Researcher: The target is a bacterial protein-tyrosine-phosphatase.

Target sequence: MIKILFLCHGNICRSPMTEFVMKDMVKKAGLAQEFQIESAATSTEEIGNPVYPPARRKLAEHGIDCSGKTAWQLQNSDYDKYDLLIGMDHANIRSMYQICGGDFADKMHLLMDFTSRPGEVADPWYTGDFDATWRDVMEGCQGLLDDLLKKRGVI

Starting minibinder sequence: MPFLDIMLELGAELGDDLDDPQTYNEYQTLIDKAVELDVLLQNYERGEISDEEFERRLRNFERRVREFERRVRERMRRRRRQQ

A model of the two together, with the target as the first chain:
């Protein structure tokens, strides 16, 4: 069982899109039983709110349902509950360090670090570009899955 | 935030080199690590982290900065040859 927590600032756009894309991807690969996949916020701004409608629509365009997801905030105690904590941008990583007190077990990574183009997933709340977010999330999740399968021989 | 301050000074010295996306991302990763080290320093001052652990983290950070500076110099050499 590999336990993954995806993080972004509000947990209404990038990290829930990543959560549900990754869930769909592992299910289609026949690996759903090998993964526990969740997402959370580094901030309190959106706690309790559902996935932002443009993000939900982007997921729905690809047959992915996110019903029931609501935003919650990363806590210090969550560090020990997951094998990987994966942020979307550098601000997420800095907040994760501050919330968890550091990354003593080397669990914290940027999503795009798992691809051939390391960098950030831009915040579509500000860009308005959910197509770019979708493409980044798809590429990042595929890279993450490939990396995990390679390191574990299969899982 | 002494380690963050050191990295902000480095960023000012880099200037236009930060327009290169690879250099920018590597610099931002060092800022992340500086923030982490500043968090660890607070814990160390409270006696929550051993001398040995803090020193190890500091050495790792210093190595990352040296490696980054080397990579930037190499990129500057390549750009000069292409101009």
């Amino acid at each position: 069982m590999i336990k993954i927590l995806f993080l972004c600032h509000g947990n209404i756009c990038r990290s829930p899109m990543t959560e549900f894309v990754m869930k769909d991807m592992v299910k289609k690969a026949g690996l759903a039983q090998e993964f526990q996949i969740e997402s959370a916020a580094t901030s309190t701004e959106e706690i309790g709110n559902p996935v932002y409608p443009p993000a939900r629509r982007k997921l729905a365009e690809h047959g992915i349902d996110c019903s029931g997801k609501t935003a919650w905030q990363l806590q210090n105690s969550d560090y020990d509950k997951y094998d990987l904590l994966i942020g979307m941008d550098h601000a997420n990583i800095r907040s994760m360090y501050q919330i968890c007190g550091g990354d003593f077990a080397d669990k914290m990574h940027l999503l795009m670090d798992f691809t051939s183009r390391p960098g950030e997933v831009a915040d579509p709340w500000y860009t308005g570009d959910f197509d770019a977010t979708w493409r980044d999330v798809m590429e990042g999740c595929q890279g993450l899955l490939d990396d995990l399968l390679k390191k574990r021989g299969v899982i | 935030m002494p380690f963050l301050d050191i990295m902000l000074e480095l960023g000012a010295e880099l200037g236009d080199d930060l327009d290169d996306p690879q250099t920018y991302n590597e610099y931002q990763t060092l800022i992340d690590k500086a923030v982490e080290l500043d968090v660890l320093l607070q814990n160390y001052e409270r006696g929550e982290i051993s001398d040995e652990e803090f020193e190890r983290r500091l050495r790792n950070f210093e190595r990352r900065v040296r490696e980054f500076e080397r990579r930037v110099r190499e990129r500057m050499r390549r750009r000069r040859r292409q101009q």

Modeller: All structures and binding effects discussed here are computed predictions, not experimental measurements.

Researcher: The first round changes the binder from D to N at position 32. What does that aspartate touch, and how does the change fare?

Modeller: D32, on helix 2, lies against the target's H90, I93 and R94, with a hydrogen bond to H90 and a salt bridge to R94. The change is predicted to destabilize the complex greatly, and no reliable binding position emerges. Asparagine is about the same size but neutral, which suggests that the negative charge matters. The starting design remains the parent, meaning the best design so far.

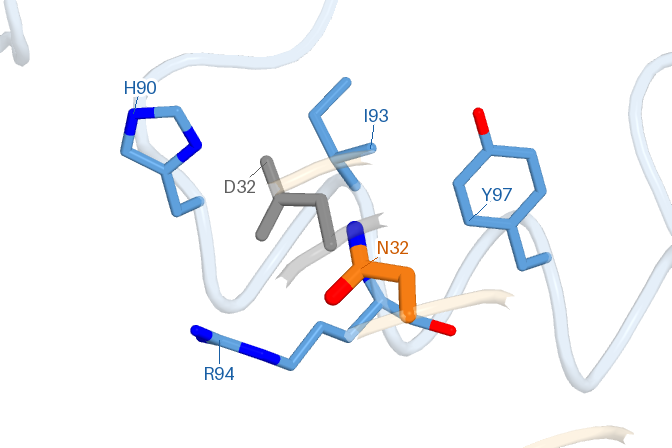
D to N at binder position 32, with the old side chain in gray, the new one in orange, and target H90, I93, R94 and Y97 in blue. Dashes in these pictures mark polar contacts in a single prediction; only those that persist from model to model count as bonds in the text.

Researcher: What about E to D at position 36?

Modeller: E36, a turn further along helix 2, rests against target Y97 and G102 and hydrogen bonds to the backbone of target D103. The variant is a much poorer predicted binder, so the parent stays. Its placement is uncertain, but since the charge is preserved, the likely problem is aspartate's shorter reach.

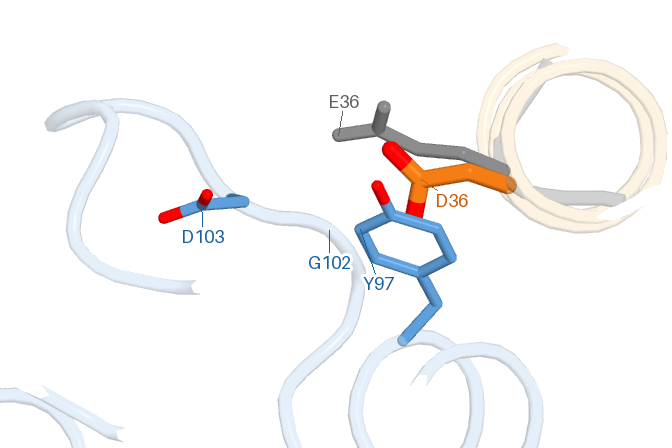
E to D at position 36, overlaid on the parent's pose beside target Y97, G102 and D103.

Researcher: Back at the aspartate that pairs with target R94, what does D to H at position 32 do?

Modeller: By the model, it makes the design far less likely to bind, and it is dropped. There is no dependable complex to inspect. Histidine is bulkier and mostly neutral, so it probably cannot replace the salt bridge.

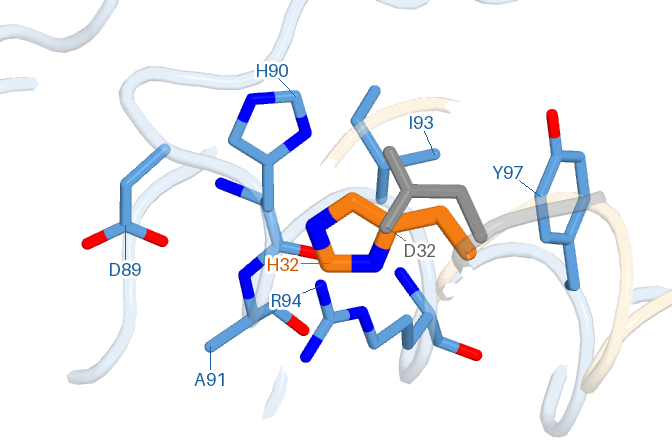
D to H at position 32, overlaid on the parent's pose near target H90, I93, R94 and Y97.

Researcher: Next is N to L at position 25.

Modeller: N25, earlier in helix 2, hydrogen bonds to target H90. Leucine is predicted to destabilize this complex severely and is not kept. The binder has no well-defined position. Leucine's side chain cannot form hydrogen bonds, which may explain the cost in this parent.

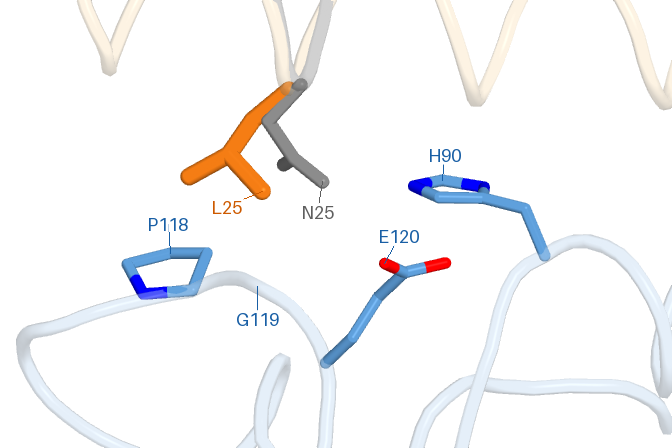
N to L at position 25, superimposed on the parent's pose with target H90, P118, G119 and E120.

Researcher: And I to E at position 49?

Modeller: I49 sits in a binder loop and touches target F104. This is a far poorer predicted binder, so isoleucine stays. No trustworthy pose is found, but a charged carboxylate is plausibly a bad substitute for a hydrophobic group beside a phenyl ring.

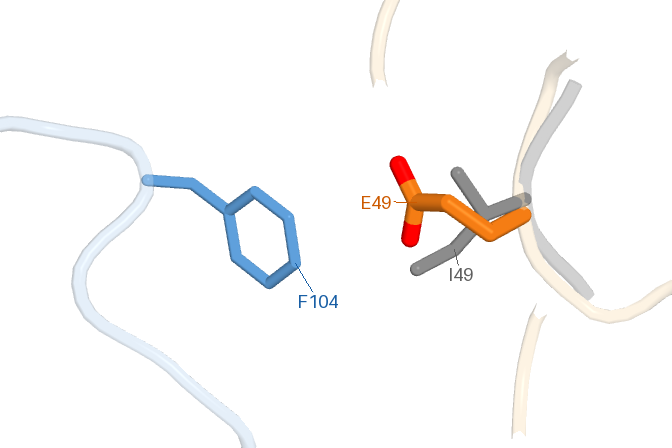
I to E at position 49, overlaid on the parent's pose next to target F104.

Researcher: How about D to V at position 32, where the aspartate meets target H90, I93 and R94?

Modeller: Binding becomes much less likely, by the model, and the parent stands. The variant cannot be placed with confidence. Valine offers neither a hydrogen bond nor a charge, and the missing charge, shared with asparagine and histidine, is the simplest inference for all three.

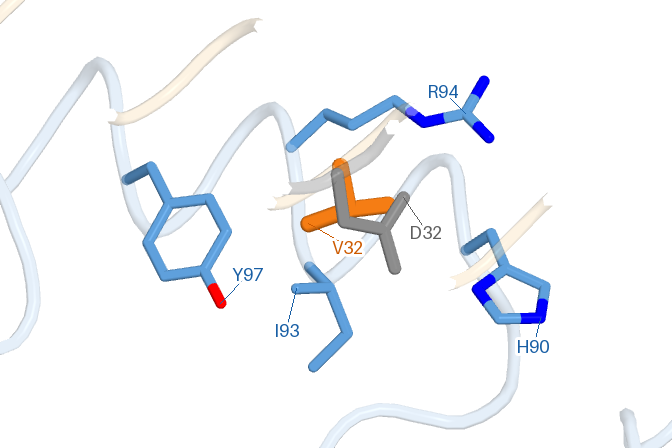
D to V at position 32, superimposed on the parent's pose with target H90, I93, R94 and Y97.

Researcher: This round combines Q to D at position 28, V to Y at position 39 and L to R at position 40.

Modeller: All are on helix 2. Q28 touches target H90 and hydrogen bonds to target R94, V39 meets target Q98 and G101, and L40 lies against target F104. Together the changes are predicted to destabilize the complex greatly, and none is kept. No clear arrangement emerges. Lost hydrogen bonding, crowding by tyrosine or a charge beside F104 could each contribute, but their effects cannot be separated.

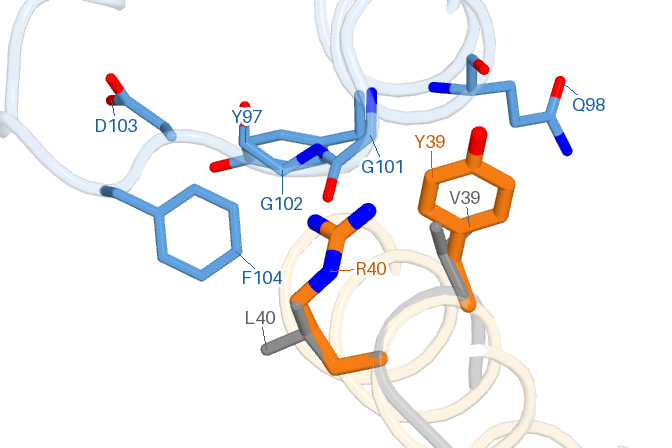
V to Y at position 39 and L to R at position 40, overlaid on the parent's pose near target Y97, Q98, G101 and F104.

Researcher: What happens with E to R at position 36, whose glutamate reaches the backbone of target D103?

Modeller: The result is a much poorer predicted binder and is set aside. Its contacts cannot be read reliably. Glutamate accepts hydrogen bonds whereas arginine donates them, so the longer, positive side chain probably cannot make the same backbone link.

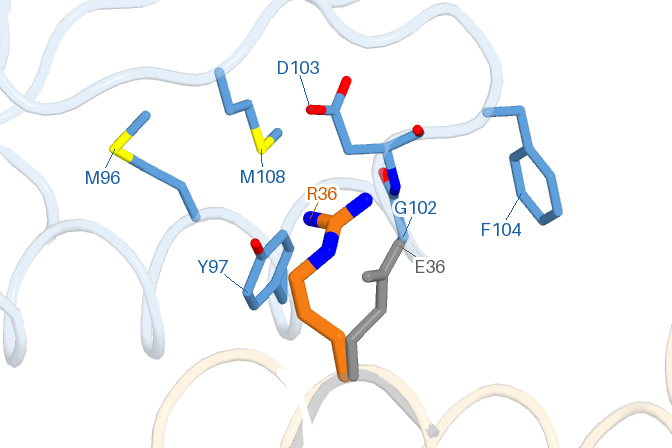
E to R at position 36, superimposed on the parent's pose near target Y97, G102, D103 and F104.

Researcher: What happens with V to I at position 39, whose valine touches target Q98 and G101?

Modeller: That change is predicted to stabilize the complex greatly, and the variant becomes the parent. I39 keeps both contacts and also reaches target Y97. The extra carbon probably improves packing against the aromatic ring. The gain comes even though binder Q28 loses its backbone hydrogen bond with target R94 and binder V35 loses touch with target Q98.

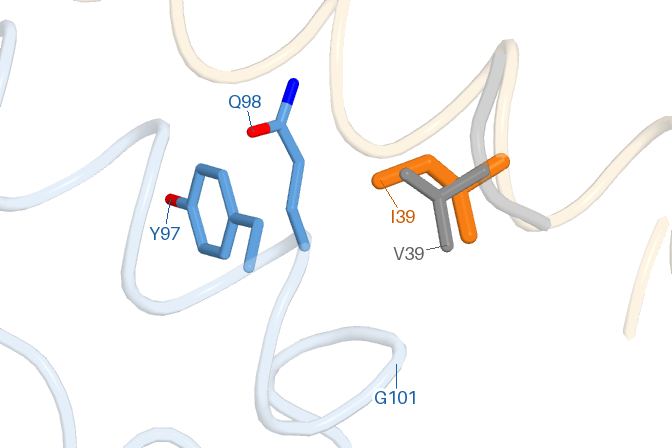
V to I at position 39, with target Y97, Q98 and G101.

Researcher: Next is R to E at position 81.

Modeller: R81, on helix 3, has no consistent contact with the target. The variant is about as likely to bind as the parent, by the model, and is not adopted. Glutamate finds no lasting partner either, which is presumably why reversing the charge matters so little.

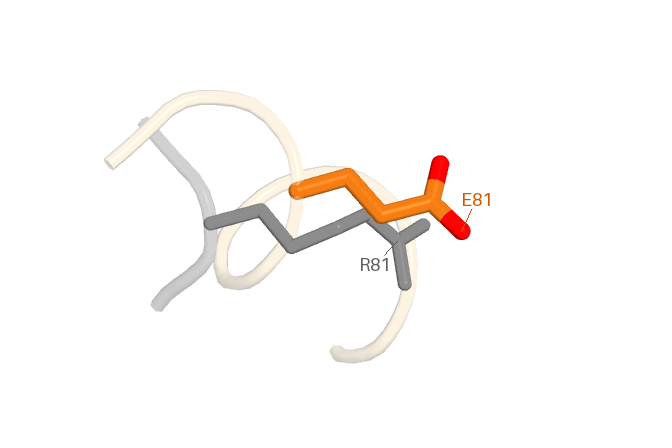
R to E at position 81, with no target residue close enough to draw.

Researcher: And E to G at position 36, where the glutamate contacts target Y97, G102 and D103?

Modeller: Glycine makes this a far poorer predicted binder, so E36 stays. No convincing bound structure results. Removing the side chain presumably sacrifices both its packing and its hydrogen bond, and glycine may also loosen the helix.

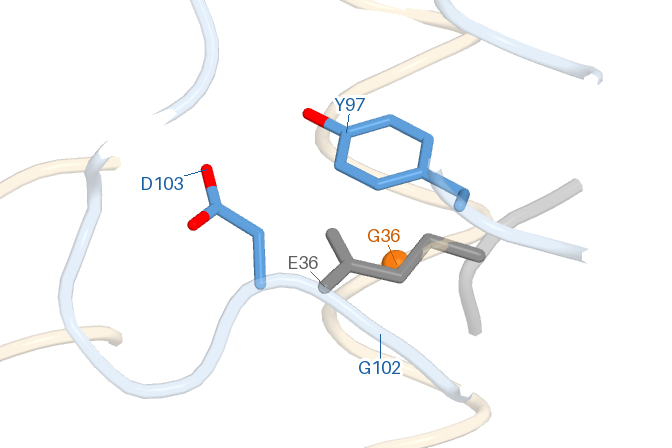
E to G at position 36, with target Y97, G102 and D103.

Researcher: This round combines G to A at position 11, N to L at position 25 and K to Y at position 33.

Modeller: G11, on helix 1, has no regular target contact. On helix 2, N25 hydrogen bonds to target H90, and K33 only grazes target Y97 in this parent. The combination is a better predicted binder and becomes the parent.

A11 still has no regular contact, and Y33 likewise only grazes Y97. L25 trades its hydrogen bond for packing against target G119 and E120. Elsewhere, binder Q28 regains its backbone hydrogen bond with target R94. On helix 3, N60 gains a hydrogen bond to the backbone of target F104, and R63 gains a salt bridge to target D106. Binder L40 loses contact with F104. Alanine might steady helix 1, but no single change can be credited.

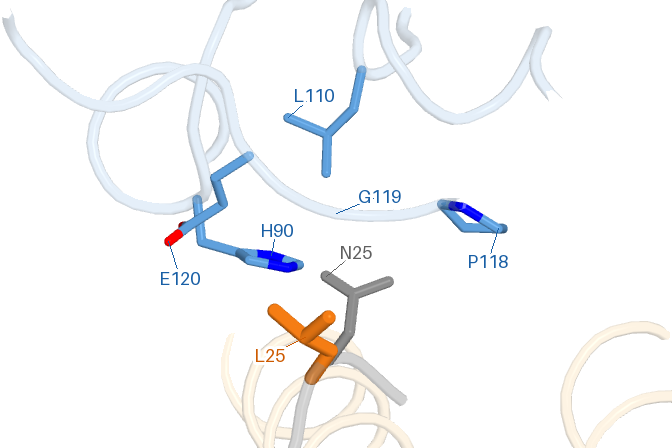
N to L at position 25, with target H90, L110, P118, G119 and E120.

Researcher: What about L to N at position 25, replacing the leucine that lies against target G119 and E120?

Modeller: The reversal is predicted to stabilize the complex, giving a new parent that retains A11, Y33 and I39. N25 recovers the hydrogen bond to target H90 while still touching G119. Asparagine is thus favored over leucine in both backgrounds, probably for that bond. The previous gain therefore seems to come from A11, Y33 or both, though their own contacts do not explain it.

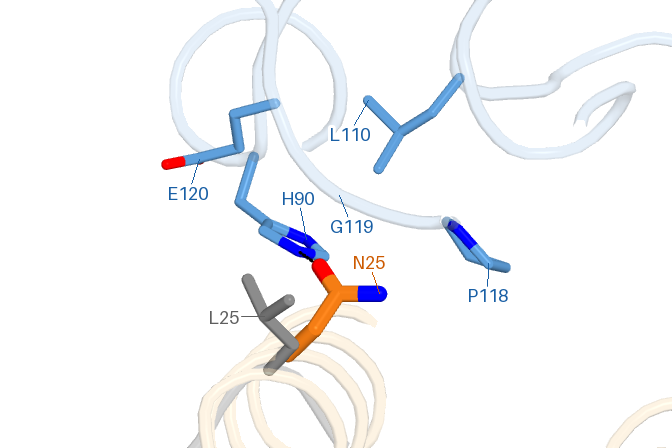
L to N at position 25, with target H90, L110, P118, G119 and E120.

Researcher: How does R to K at position 64 fare?

Modeller: In this parent, R64 on helix 3 lies against target D103 and D106, hydrogen bonding to the backbone of the first and forming a salt bridge with the second. Lysine leaves the predicted stability about the same, and the parent keeps arginine. K64 retains the backbone bond and touches D106, though without the salt bridge. A long, positive side chain may be enough beside these acidic residues.

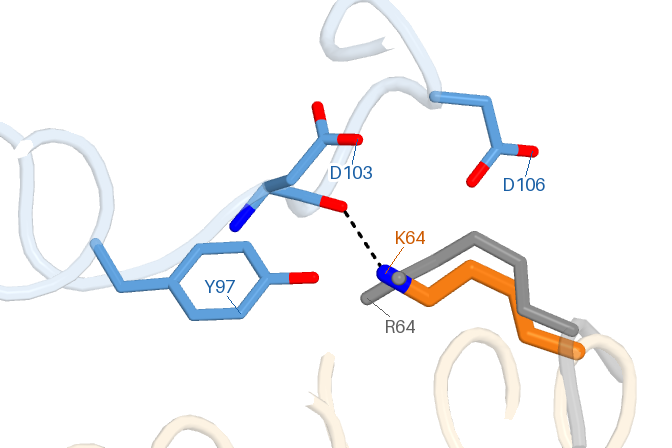
R to K at position 64, with target Y97, D103 and D106.

Researcher: And R to H at position 64, replacing that same link to target D103 and D106?

Modeller: By the model, this variant is much less likely to bind, and it is discarded. H64 touches D106 and hydrogen bonds to it, but no longer engages D103. The binder shifts, its N60 stops packing against target F104, and its R63 loses the salt bridge to D106. Histidine is probably too short and too weakly charged to hold this target loop in the same way.

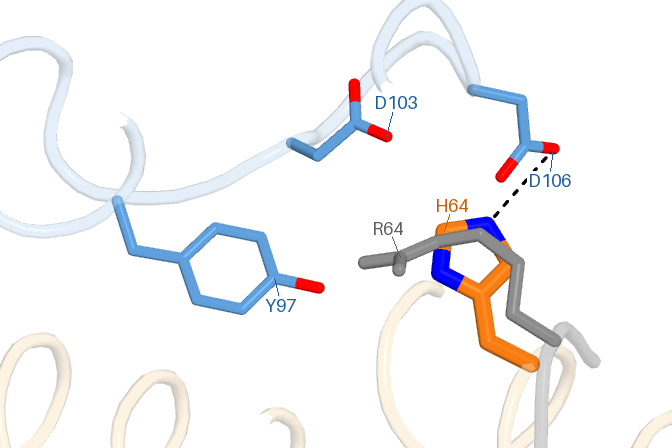
R to H at position 64, with target Y97, D103 and D106.

Researcher: What does E to D at position 36 do in the current parent, where the glutamate still meets target Y97, G102 and the D103 backbone?

Modeller: It is predicted to destabilize the complex greatly here too, so glutamate stays. D36 keeps the Y97 contact and the backbone bond but loses G102. Binder D32 gains contact with Y97, and binder R64 swaps packing against D103 for a salt bridge to it. Meanwhile, binder V35 and N60 lose their packing against target R94 and F104, respectively. The shorter side chain may keep its hydrogen bond only at the expense of the surrounding fit.

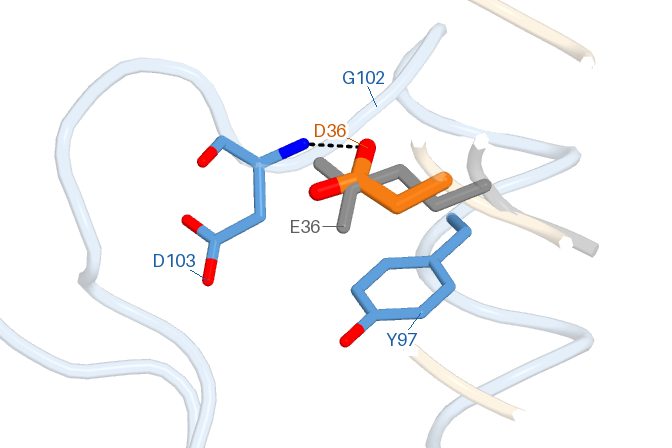
E to D at position 36, with target Y97, G102 and D103.

Researcher: Next is R to E at position 64, where the arginine engages target D103 and D106.

Modeller: That gives a far poorer predicted binder, and the parent is unchanged. The model settles on no credible pose. A negative side chain would likely be repelled by the two target aspartates.

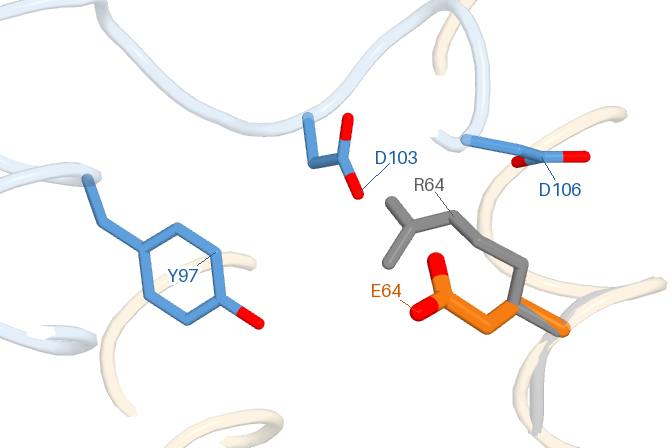
R to E at position 64, overlaid on the parent's pose with target Y97, D103 and D106.

Researcher: What about R to V at position 64, beside the same two aspartates?

Modeller: Binding is much less likely, by the model, so arginine stays. V64 only brushes target D106, and a new contact between binder D32 and target Y97 evidently does not compensate. Valine seems to lack the reach and positive charge that arginine and lysine share.

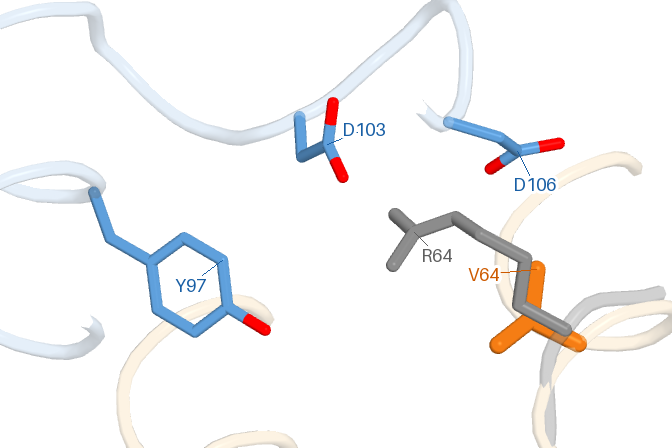
R to V at position 64, with target Y97, D103 and D106.

Researcher: This round combines D to E at position 32, N to V at position 60 and R to M at position 63.

Modeller: Binder D32 touches target H90 and I93, with its hydrogen bond to H90 and salt bridge to R94. Binder N60 rests against target F104 and hydrogen bonds to its backbone and to target D106, which also pairs with binder R63. The set is predicted to destabilize the complex severely and is not kept.

E32 still bonds to H90 and touches H90, I93 and R94, but has no salt bridge. V60 keeps only the F104 packing, and M63 has no persistent partner. Target R94 also loses its backbone hydrogen bond with binder Q28 and its packing with binder I31 and V35, although binder R64 adds a hydrogen bond to target Y97 and a salt bridge to target D103. The lost polar links are a plausible cause, but the blame cannot be assigned to one change.

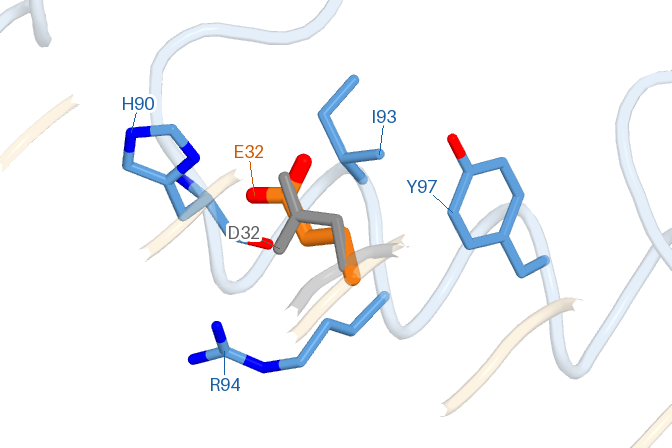
D to E at position 32, with target H90, I93, R94 and Y97.

Researcher: Which design is best overall?

Modeller: It is the parent carrying G to A at position 11, K to Y at position 33 and V to I at position 39. It is a far better predicted binder than the starting design, and its interface is modelled with confidence.

Final sequence: MPFLDIMLELAAELGDDLDDPQTYNEYQTLIDYAVELDILLQNYERGEISDEEFERRLRNFERRVREFERRVRERMRRRRRQQ

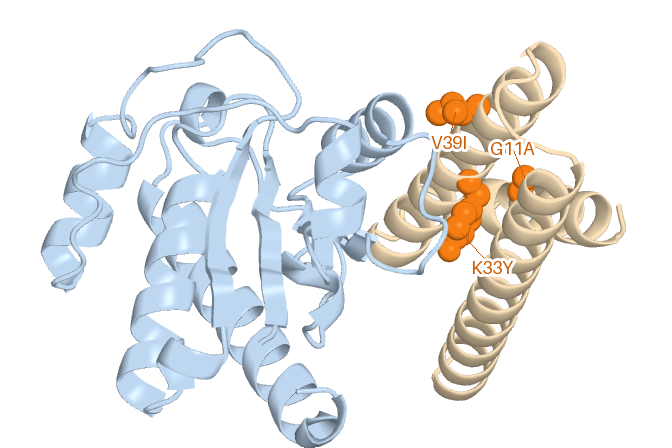
The whole final complex, with the target in pale blue, the binder in pale orange and the side chains that differ from the start as orange spheres.

Researcher: What does this target want from a binder?

Modeller: The predictions favor one binder helix lying along the target's helical stretch from H90 to Q98. On that binder helix, they favor asparagine at 25 to hydrogen bond with target H90, and aspartate at 32 to engage both H90 and R94, with binder Q28, I31 and V35 also gathered around R94. Position 36 does best with glutamate, apparently because it can reach the target's D103 backbone while lying against Y97 and G102. At 39, isoleucine is strongly favored over valine and extends the packing to target Y97.

On helix 3, the predictions favor a long, positive side chain at 64, either arginine or lysine, facing the target loop that holds D103 and D106. Binder N60 and R63 add polar links to that loop, though their separate worth is unknown. A11 and Y33 are likewise supported only as a pair.

The changes to avoid, by the model, are removing the charge at 32, shortening the side chain or reversing its charge at 36, and placing a short or acidic residue at 64. Leucine at 25 is also disfavored, as is glutamate at 49 in the starting design, where isoleucine lies against target F104.